# A nanobody against a Homburgvirus His-Me finger endonuclease

This site posed a problem of mixed chemistry. Much of it lay in loops, where arginines, carboxylates and polar amides surrounded an exposed isoleucine, so a binder had to cover a nonpolar patch while accommodating charges of both signs. The target was a His-Me finger endonuclease from Homburgvirus, possibly a single domain of it, and the binder was a 116-residue nanobody. All structures and binding effects here were computed, and none was measured in a laboratory.

Target sequence: MAKARDILDAKKWTEIRDFRRYSINRDGEVANNITGHLLKVSFAPRLGYTVKLVDDTSNLQQVVKLADLLARTFVPSVLGATQVVFIDGDKKNLDLNNLEYRL

Starting nanobody: EVKLVESGGGLVQPGGSLRLSCAASGSISSYRIMGWYRQTPGKQRDLVADIFSDGIKNYGDSVKGRFTISRDNTKNTVYLQMNSLKPEDTAVYYCYGYSSDYQAYWGQGTQVTVSS

The two are predicted to dock like this:
Amino acid sequence: MAKARDILDAKKWTEIRDFRRYSINRDGEVANNITGHLLKVSFAPRLGYTVKLVDDTSNLQQVVKLADLLARTFVPSVLGATQVVFIDGDKKNLDLNNLEYRL
Amino acid sequence: EVKLVESGGGLVQPGGSLRLSCAASGSISSYRIMGWYRQTPGKQRDLVADIFSDGIKNYGDSVKGRFTISRDNTKNTVYLQMNSLKPEDTAVYYCYGYSSDYQAYWGQGTQVTVSS
């Protein structure tokens, strides 16, 4: 998906890198590009919110943290930083302003 | 405009084989993904297999090792070779294409029946 479409659409969908069958929006909704259906979101105390996605390369279903998907899609990267943290410490708060990369 | 046309369905005995084909016609020049879903009455469509334009393939767990997907990008055609068919493979098989314009298109479906 082109970022120009995202700018012009309030519920803009961005294709997820390495999971090209799926797209994500800034509200944290994940959709199957083929069926058009929203994926079920689960919550686990250790992981936070998660979705199950089929990986493009491995063909394996993977449990993926929703915060990681949001951050790598919409949050500016930081050189050398791979860990996403919740600024307020609340794993249920997926506001993009609450997500950042830390070293 | 855009049409996906399935062929190759039918009735086959357990252990038999069928080959499905799906040709996409119309204004779309390329498809990012082509593949197959299947549906039994009263259930949601399940992924059978799909294949990316770069050749990466995915299979549903119940068909791995028995089904083989392939595609011809120049003809916008996808193929599904179905071997060792079981009664639980009985379904309507739907072709789909996810276009370079990020639109999903579906065929009308073809019936596959595996029965003795």

Numbering runs sequentially along each chain, without an antibody scheme. Every swap was made in the binder, on the best design at that point, called the parent.

In the starting model, binder Arg32, Asp50 and Asp54 formed salt bridges with target Glu15, Arg21 and Arg20, respectively. Binder Tyr96, Tyr98, Ala104 and Trp106 gathered around target Ile34.

## The arginine pair and the CDR3 face

Step 1 combined Asp50Ser and Tyr96Arg, and the modeled complex suggested looser binding than the parent's. Asp50 in CDR2 had paired with target Arg21, while Tyr96 in CDR3 had rested on target Ile34. The variant had no reliable pose. Removing a counter-charge and placing a cation beside a hydrocarbon side chain could each have hurt.

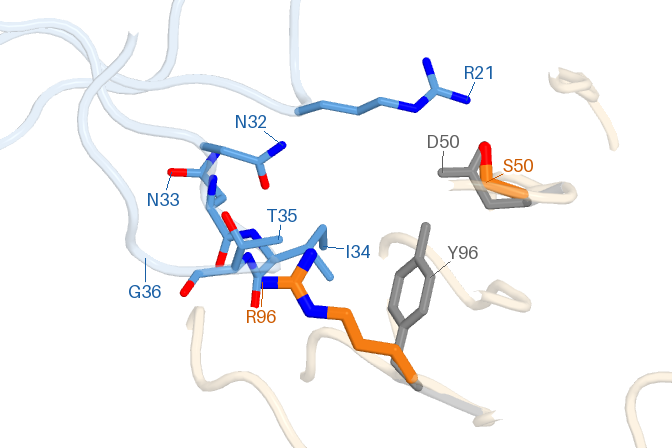
Tyr96Arg and Asp50Ser, laid onto the parent's pose near target Arg21 and Ile34, with old side chains gray, new ones orange and target residues blue. In every panel, a dashed line is a polar contact in that particular model; the discussion ignores those that don't recur across predictions.

For Tyr102Gly, in step 2, predicted binding strength was lower than the parent's. This CDR3 ring had only grazed target Arg5 and Glu15, yet the complex became uncertain without it. Such light contacts did not explain the loss, though glycine may have made the loop too flexible.

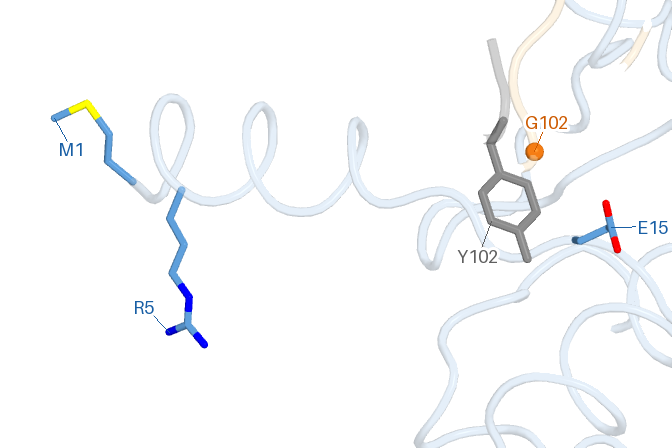
Tyr102Gly near target Arg5 and Glu15.

In step 3, Ile33Gly with Asp50Thr was predicted to diminish affinity. Both positions had faced target Arg21, with CDR1's Ile33 packing against it and Asp50 balancing its charge. No dependable pose emerged, plausibly because neither replacement could take over those roles.

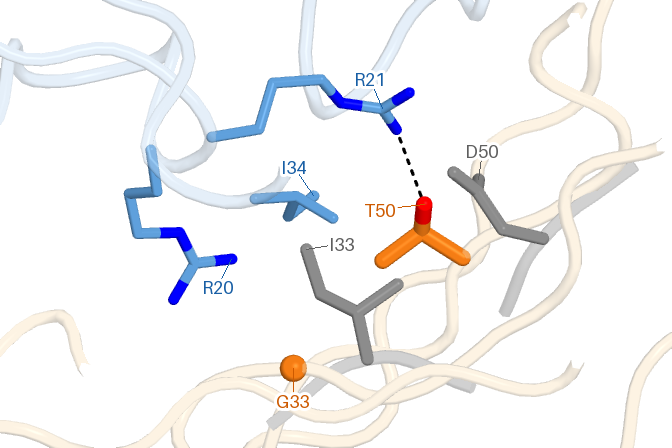
Ile33Gly and Asp50Thr near target Arg20, Arg21 and Ile34.

Step 4 paired Phe52Pro with Tyr98Thr, and the model pointed to looser binding. Phe52 in CDR2 had lain against target Arg20, Arg21 and Asp56, and Tyr98 in CDR3 against target Asn33 and Ile34. Aromatic rings offer broad surfaces to flat guanidinium and amide groups. With both rings gone, the binder could not be placed confidently.

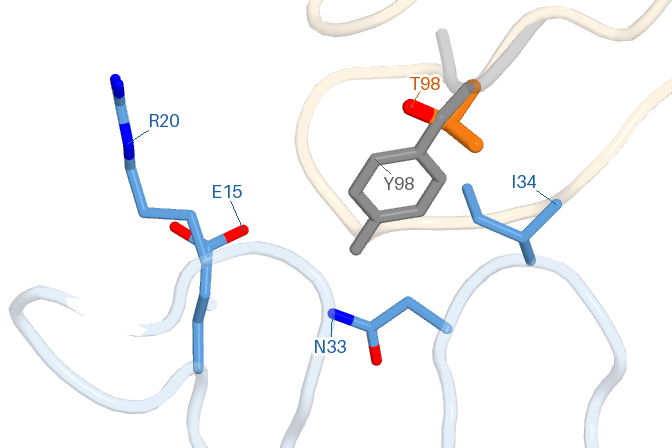
Tyr98Thr, laid onto the parent's pose near target Glu15, Asn33 and Ile34.

With Ile56Gly and Ala104Ser, in step 5, computed binding strength fell below the parent's. Ile56 in CDR2 had brushed target Arg20, Asp56 and Thr57, and Ala104 in CDR3 had packed against target Ile34. The pose was again unresolved. A hydroxyl may have suited that nonpolar contact poorly, but the swaps were not separated. The starting design remained the parent.

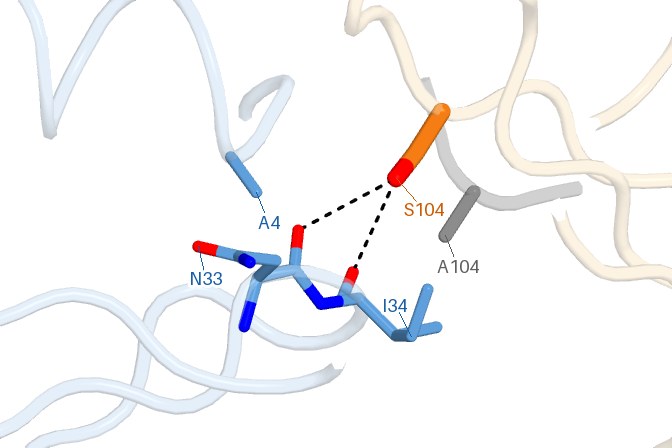
Ala104Ser near target Ala4, Asn33 and Ile34.

## CDR2 beside target Asn59, and the cover over target Ile34

Asn58Gly, in step 6, was predicted to enhance affinity greatly. Asn58 in CDR2 had packed against target Arg21 and Asn59, which glycine scarcely reached. Elsewhere, binder Tyr59 gained a backbone hydrogen bond to target Asn59, and framework Tyr37 gained packing against target Ile34. Removing the side chain perhaps let the surfaces settle together more comfortably. This variant became the parent.

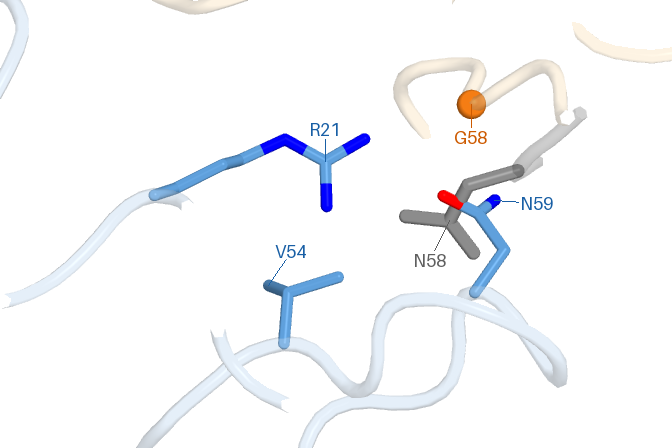
Asn58Gly near target Arg21, Val54 and Asn59.

Step 7 introduced Tyr59Met and Tyr98Ile, and the modeled complex suggested much looser binding. The backbone hydrogen bond from binder position 59 to target Asn59 gave way to a faint contact. Ile98 still packed against target Asn33 and Ile34, but could not supply the hydrogen bond that tyrosine made to Asn33 in this parent. The pose shifted, and either lost bond could have contributed.

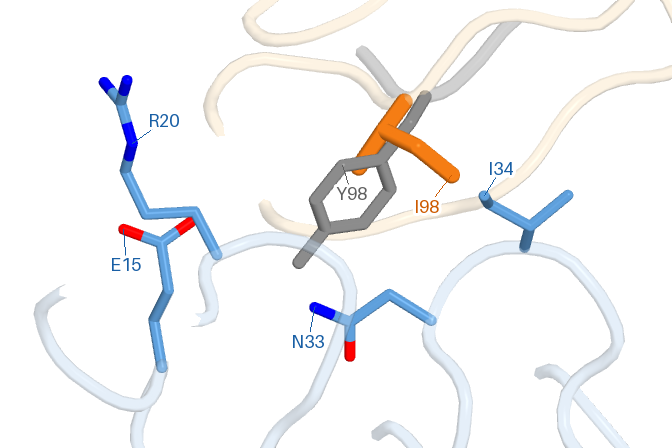
Tyr98Ile near target Glu15, Asn33 and Ile34.

For Tyr98Asp with Ala104Phe, in step 8, expected binding strength was far below the parent's. No credible pose remained. Aspartate removed the ring from target Asn33 and Ile34 and put a negative charge near target Glu15. Phenylalanine may also have crowded the spot where alanine had met Ile34.

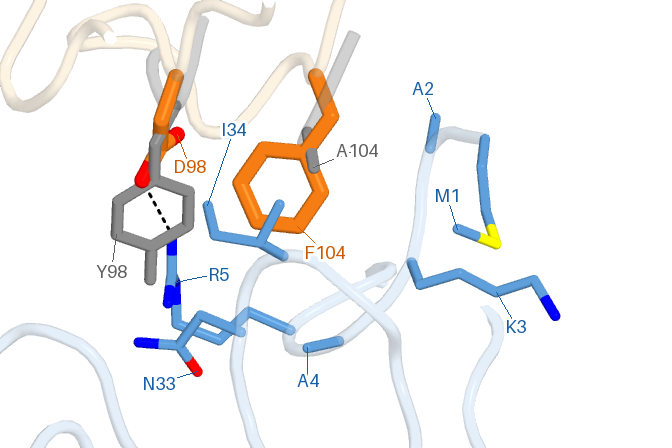
Ala104Phe and Tyr98Asp near target Ala4, Asn33 and Ile34.

In step 9, Lys57Leu with Gly58Ser was predicted to diminish affinity sharply. Lys57 had lightly touched target Asn59, and leucine made similarly marginal contact with target Asp56 and Asn59. Ser58 gained a hydrogen bond to Asn59, so the contacts alone did not explain the result. Restoring a side chain at binder position 58 may have cost more than that bond returned.

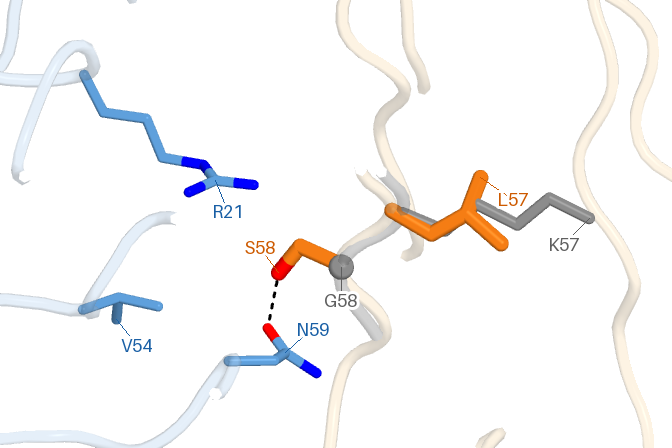
Gly58Ser and Lys57Leu near target Arg21, Val54 and Asn59.

Step 10 joined Ile56Tyr and Tyr96Val, and the model indicated tighter binding. Where Ile56 had only skimmed the surface, tyrosine packed against target Thr57. Val96 kept the contact with target Ile34, suggesting that a compact hydrocarbon was enough there. Neither swap could be credited alone, and both passed into the new parent.

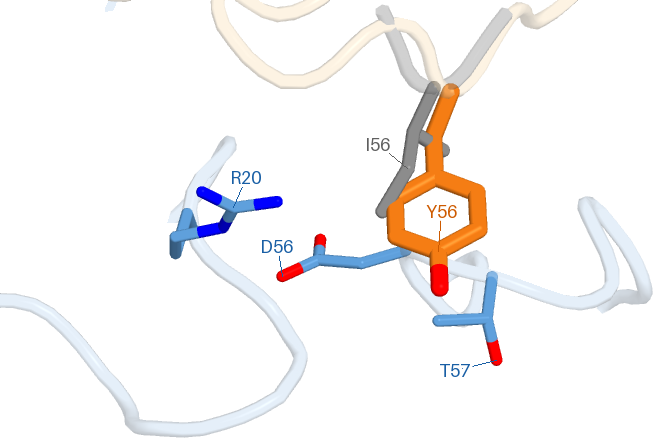
Ile56Tyr near target Arg20, Asp56 and Thr57.

## The charged loops and their neighbors

For Asp54Gly, in step 11, predicted binding strength was far lower than the parent's. Asp54 in CDR2 had formed a salt bridge with target Arg20, whereas glycine held no lasting contact. As a lone swap, this was good evidence that the carboxylate mattered.

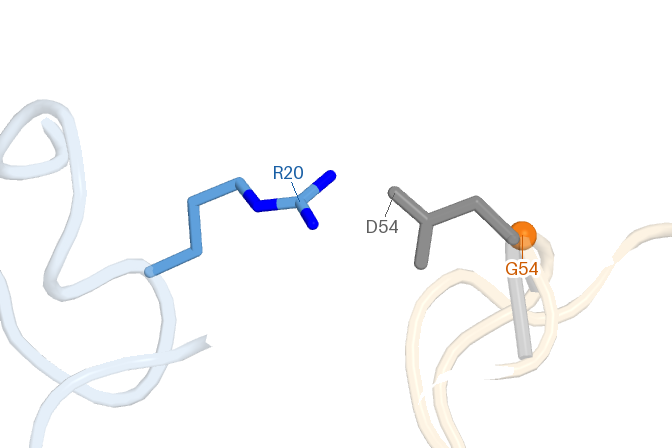
Asp54Gly near target Arg20.

Tyr59Gly, in step 12, seemed in the model to diminish affinity. In this parent, binder Tyr59 was only just in contact with target Asn59, and glycine made a backbone hydrogen bond to it. The contacts therefore did not account for the loss. Tyrosine may have supported the binder's own structure, which would also fit the earlier methionine result.

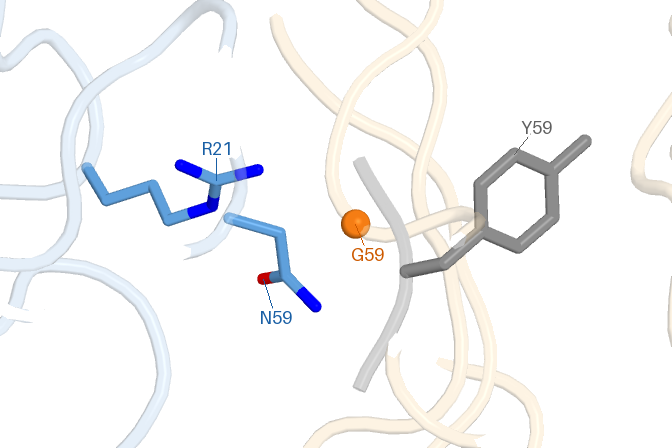
Tyr59Gly near target Arg21 and Asn59, with the old binder laid onto the new pose.

Step 13 tested Ile33Thr, and the modeled complex suggested much looser binding. Binder Ile33 had spanned target Arg21 and Ile34, but threonine kept no stable contact. Framework Trp106 gained packing against target Thr35 without making up the difference. The position probably needed nonpolar reach, which both threonine and the earlier glycine lacked.

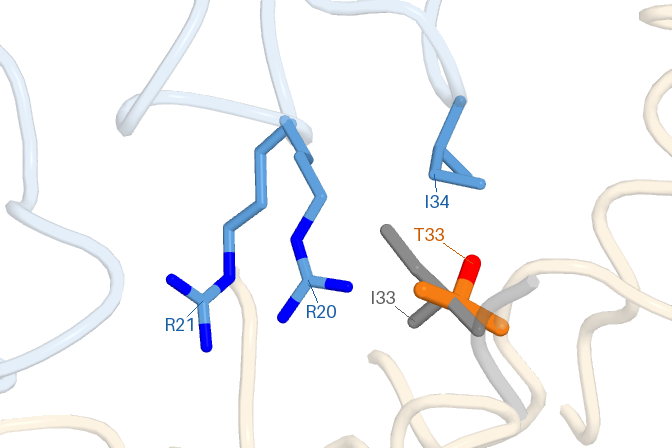
Ile33Thr near target Arg20, Arg21 and Ile34.

With Asp50Ser and Asp101Asn, in step 14, computed binding strength dropped far below the parent's, and no pose was trustworthy. Asp101 in CDR3 had merely brushed target Arg5. That left the removal of Asp50's salt bridge to target Arg21 as the likelier cause, although both swaps took away negative charge.

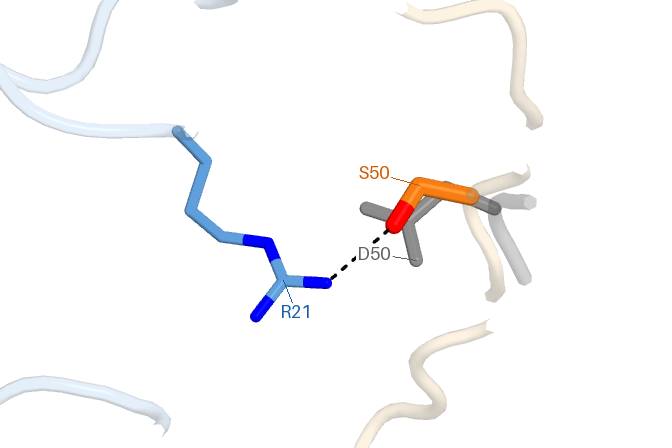
Asp50Ser near target Arg21.

In step 15, Phe52Lys with Gly58Leu was predicted to diminish affinity severely. Lysine replaced the ring lying on target Arg20 and Arg21 with a charge likely to repel them. Leucine added bulk where glycine had sat lightly against target Arg21 and Asn59. Either could explain why the model found no settled arrangement.

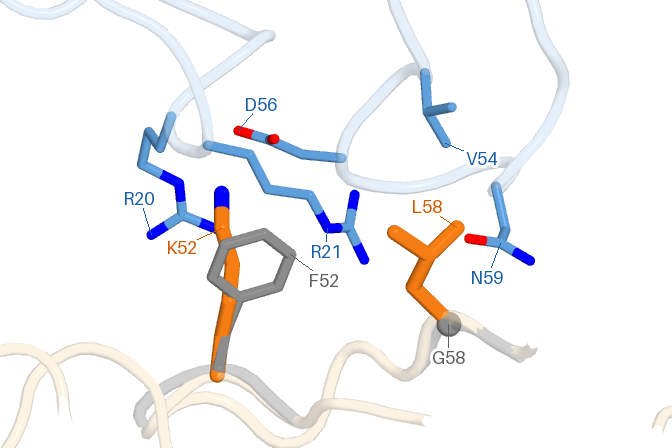
Phe52Lys and Gly58Leu, laid onto the parent's pose near target Arg20, Arg21, Asp56 and Asn59.

Step 16 combined Asp50Tyr and Ala104Met, and the prediction was for much looser binding, with no well-defined pose. Tyrosine could not replace the ionic pairing with target Arg21, and methionine may have been too long for alanine's place against target Ile34.

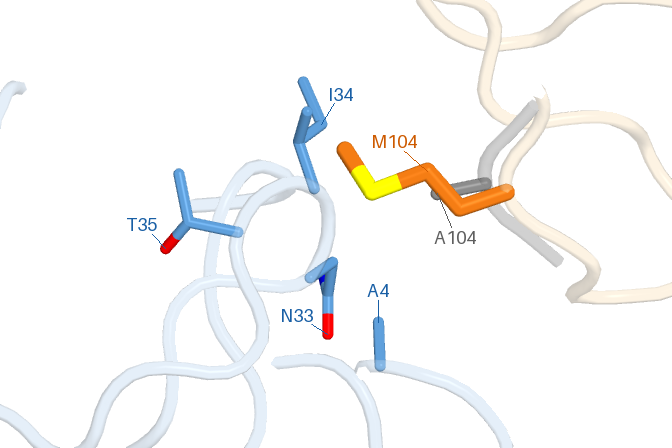
Ala104Met, laid onto the parent's pose near target Ala4, Asn33, Ile34 and Thr35.

## The flanks at target Glu15, Arg20 and the N-terminus

For Arg32Lys with Asp54Glu, in step 17, predicted binding strength was higher than the parent's. Both swaps conserved charge, so Lys32 in CDR1 still paired with target Glu15, and Glu54 with target Arg20. Binder Tyr56 gained packing against target Asp56, while binder Tyr98 gained a hydrogen bond and packing with Glu15. The altered side-chain shapes may have let these neighbors seat better. The pair was carried forward, with its separate effects unknown.

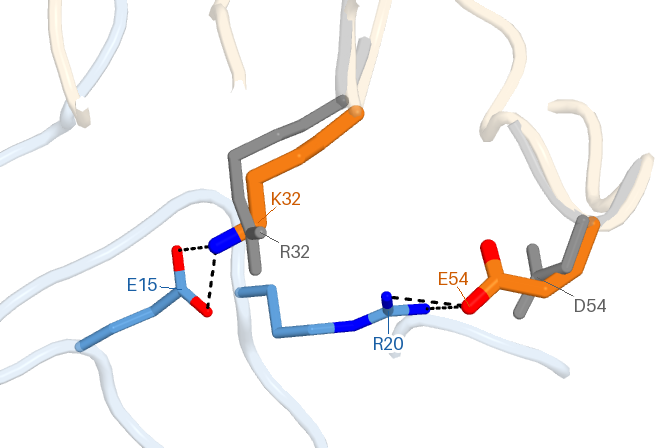
Arg32Lys and Asp54Glu near target Glu15 and Arg20.

In step 18, Tyr98Thr with Tyr105Arg was predicted to diminish affinity greatly. Tyr98 had packed against and hydrogen-bonded to target Glu15 and Asn33, whereas threonine only grazed target Ile34. Tyr105 in CDR3 had rested on target Lys3, and arginine, perhaps repelled, found no steady partner.

The pose moved, and binder Tyr102, Gln103 and Ala104 lost their packing on target Glu15, Arg5 and Ile34, respectively. New contacts from binder Ile33, Tyr37 and Gln44, to target Ile34, Asn32 and His37 in that order, did not compensate.

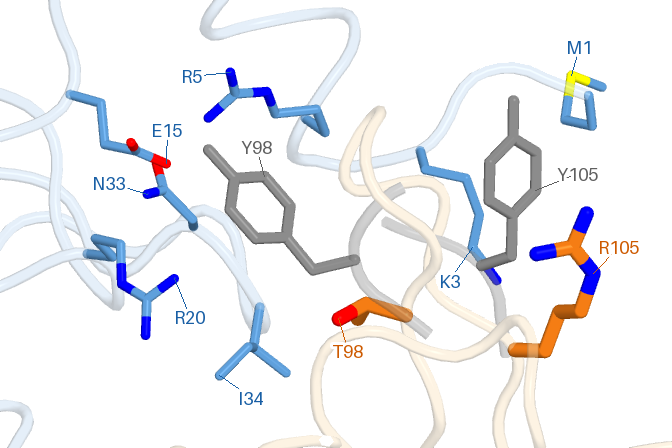
Tyr98Thr and Tyr105Arg near target Lys3, Glu15, Asn33 and Ile34.

## The whole interface

The best design came from step 17 and carried Arg32Lys, Asp54Glu, Ile56Tyr, Asn58Gly and Tyr96Val. Its predicted binding was far better than the starting design's, and its interface was modeled with confidence.

Final nanobody: EVKLVESGGGLVQPGGSLRLSCAASGSISSYKIMGWYRQTPGKQRDLVADIFSEGYKGYGDSVKGRFTISRDNTKNTVYLQMNSLKPEDTAVYYCVGYSSDYQAYWGQGTQVTVSS

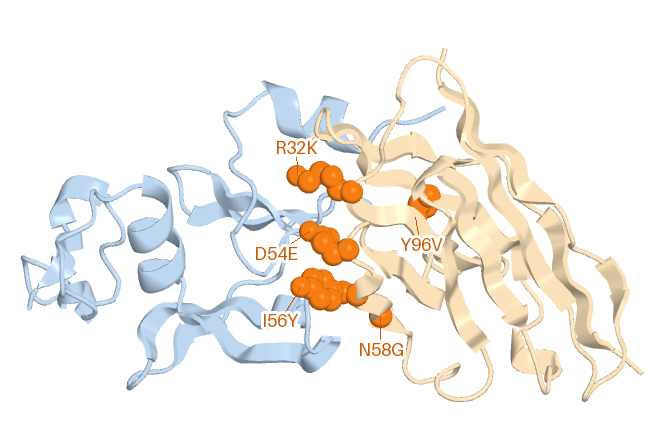
The final complex, with the target pale blue, the binder pale orange and side chains that differ from the start shown as orange spheres.

The predictions favored matched charges: a cation at binder position 32 for target Glu15, aspartate at 50 for target Arg21, and a carboxylate at 54 for target Arg20. Only position 54 was tested alone, but every variant lacking Asp50 fared worse. Binder Ile33 and Phe52 supplied nonpolar surface against the arginines.

Around target Ile34, the models favored hydrophobic cover from binder Val96 and a small Ala104, alongside the untested framework residues Tyr37 and Trp106. Binder Tyr98 offered both a ring and a hydroxyl to target Glu15 and Asn33, and no variant replacing it improved. At the edges, the favored design had Tyr56 against target Asp56 and Thr57, Tyr102 against target Arg5 and Glu15, and Tyr105 against target Lys3. Binder position 58 did best as glycine, with Tyr59 retained beside it.

The predictions argued against neutralizing the salt-bridging acids, shortening Ile33, or stripping the rings from binder positions 59 and 102. Less directly, since the swaps came in pairs, they disfavored bulk at 58 or 104 and cations at 52, 96 or 105. An added hydrogen bond was not enough to raise predicted affinity when it came at the expense of the surrounding fit.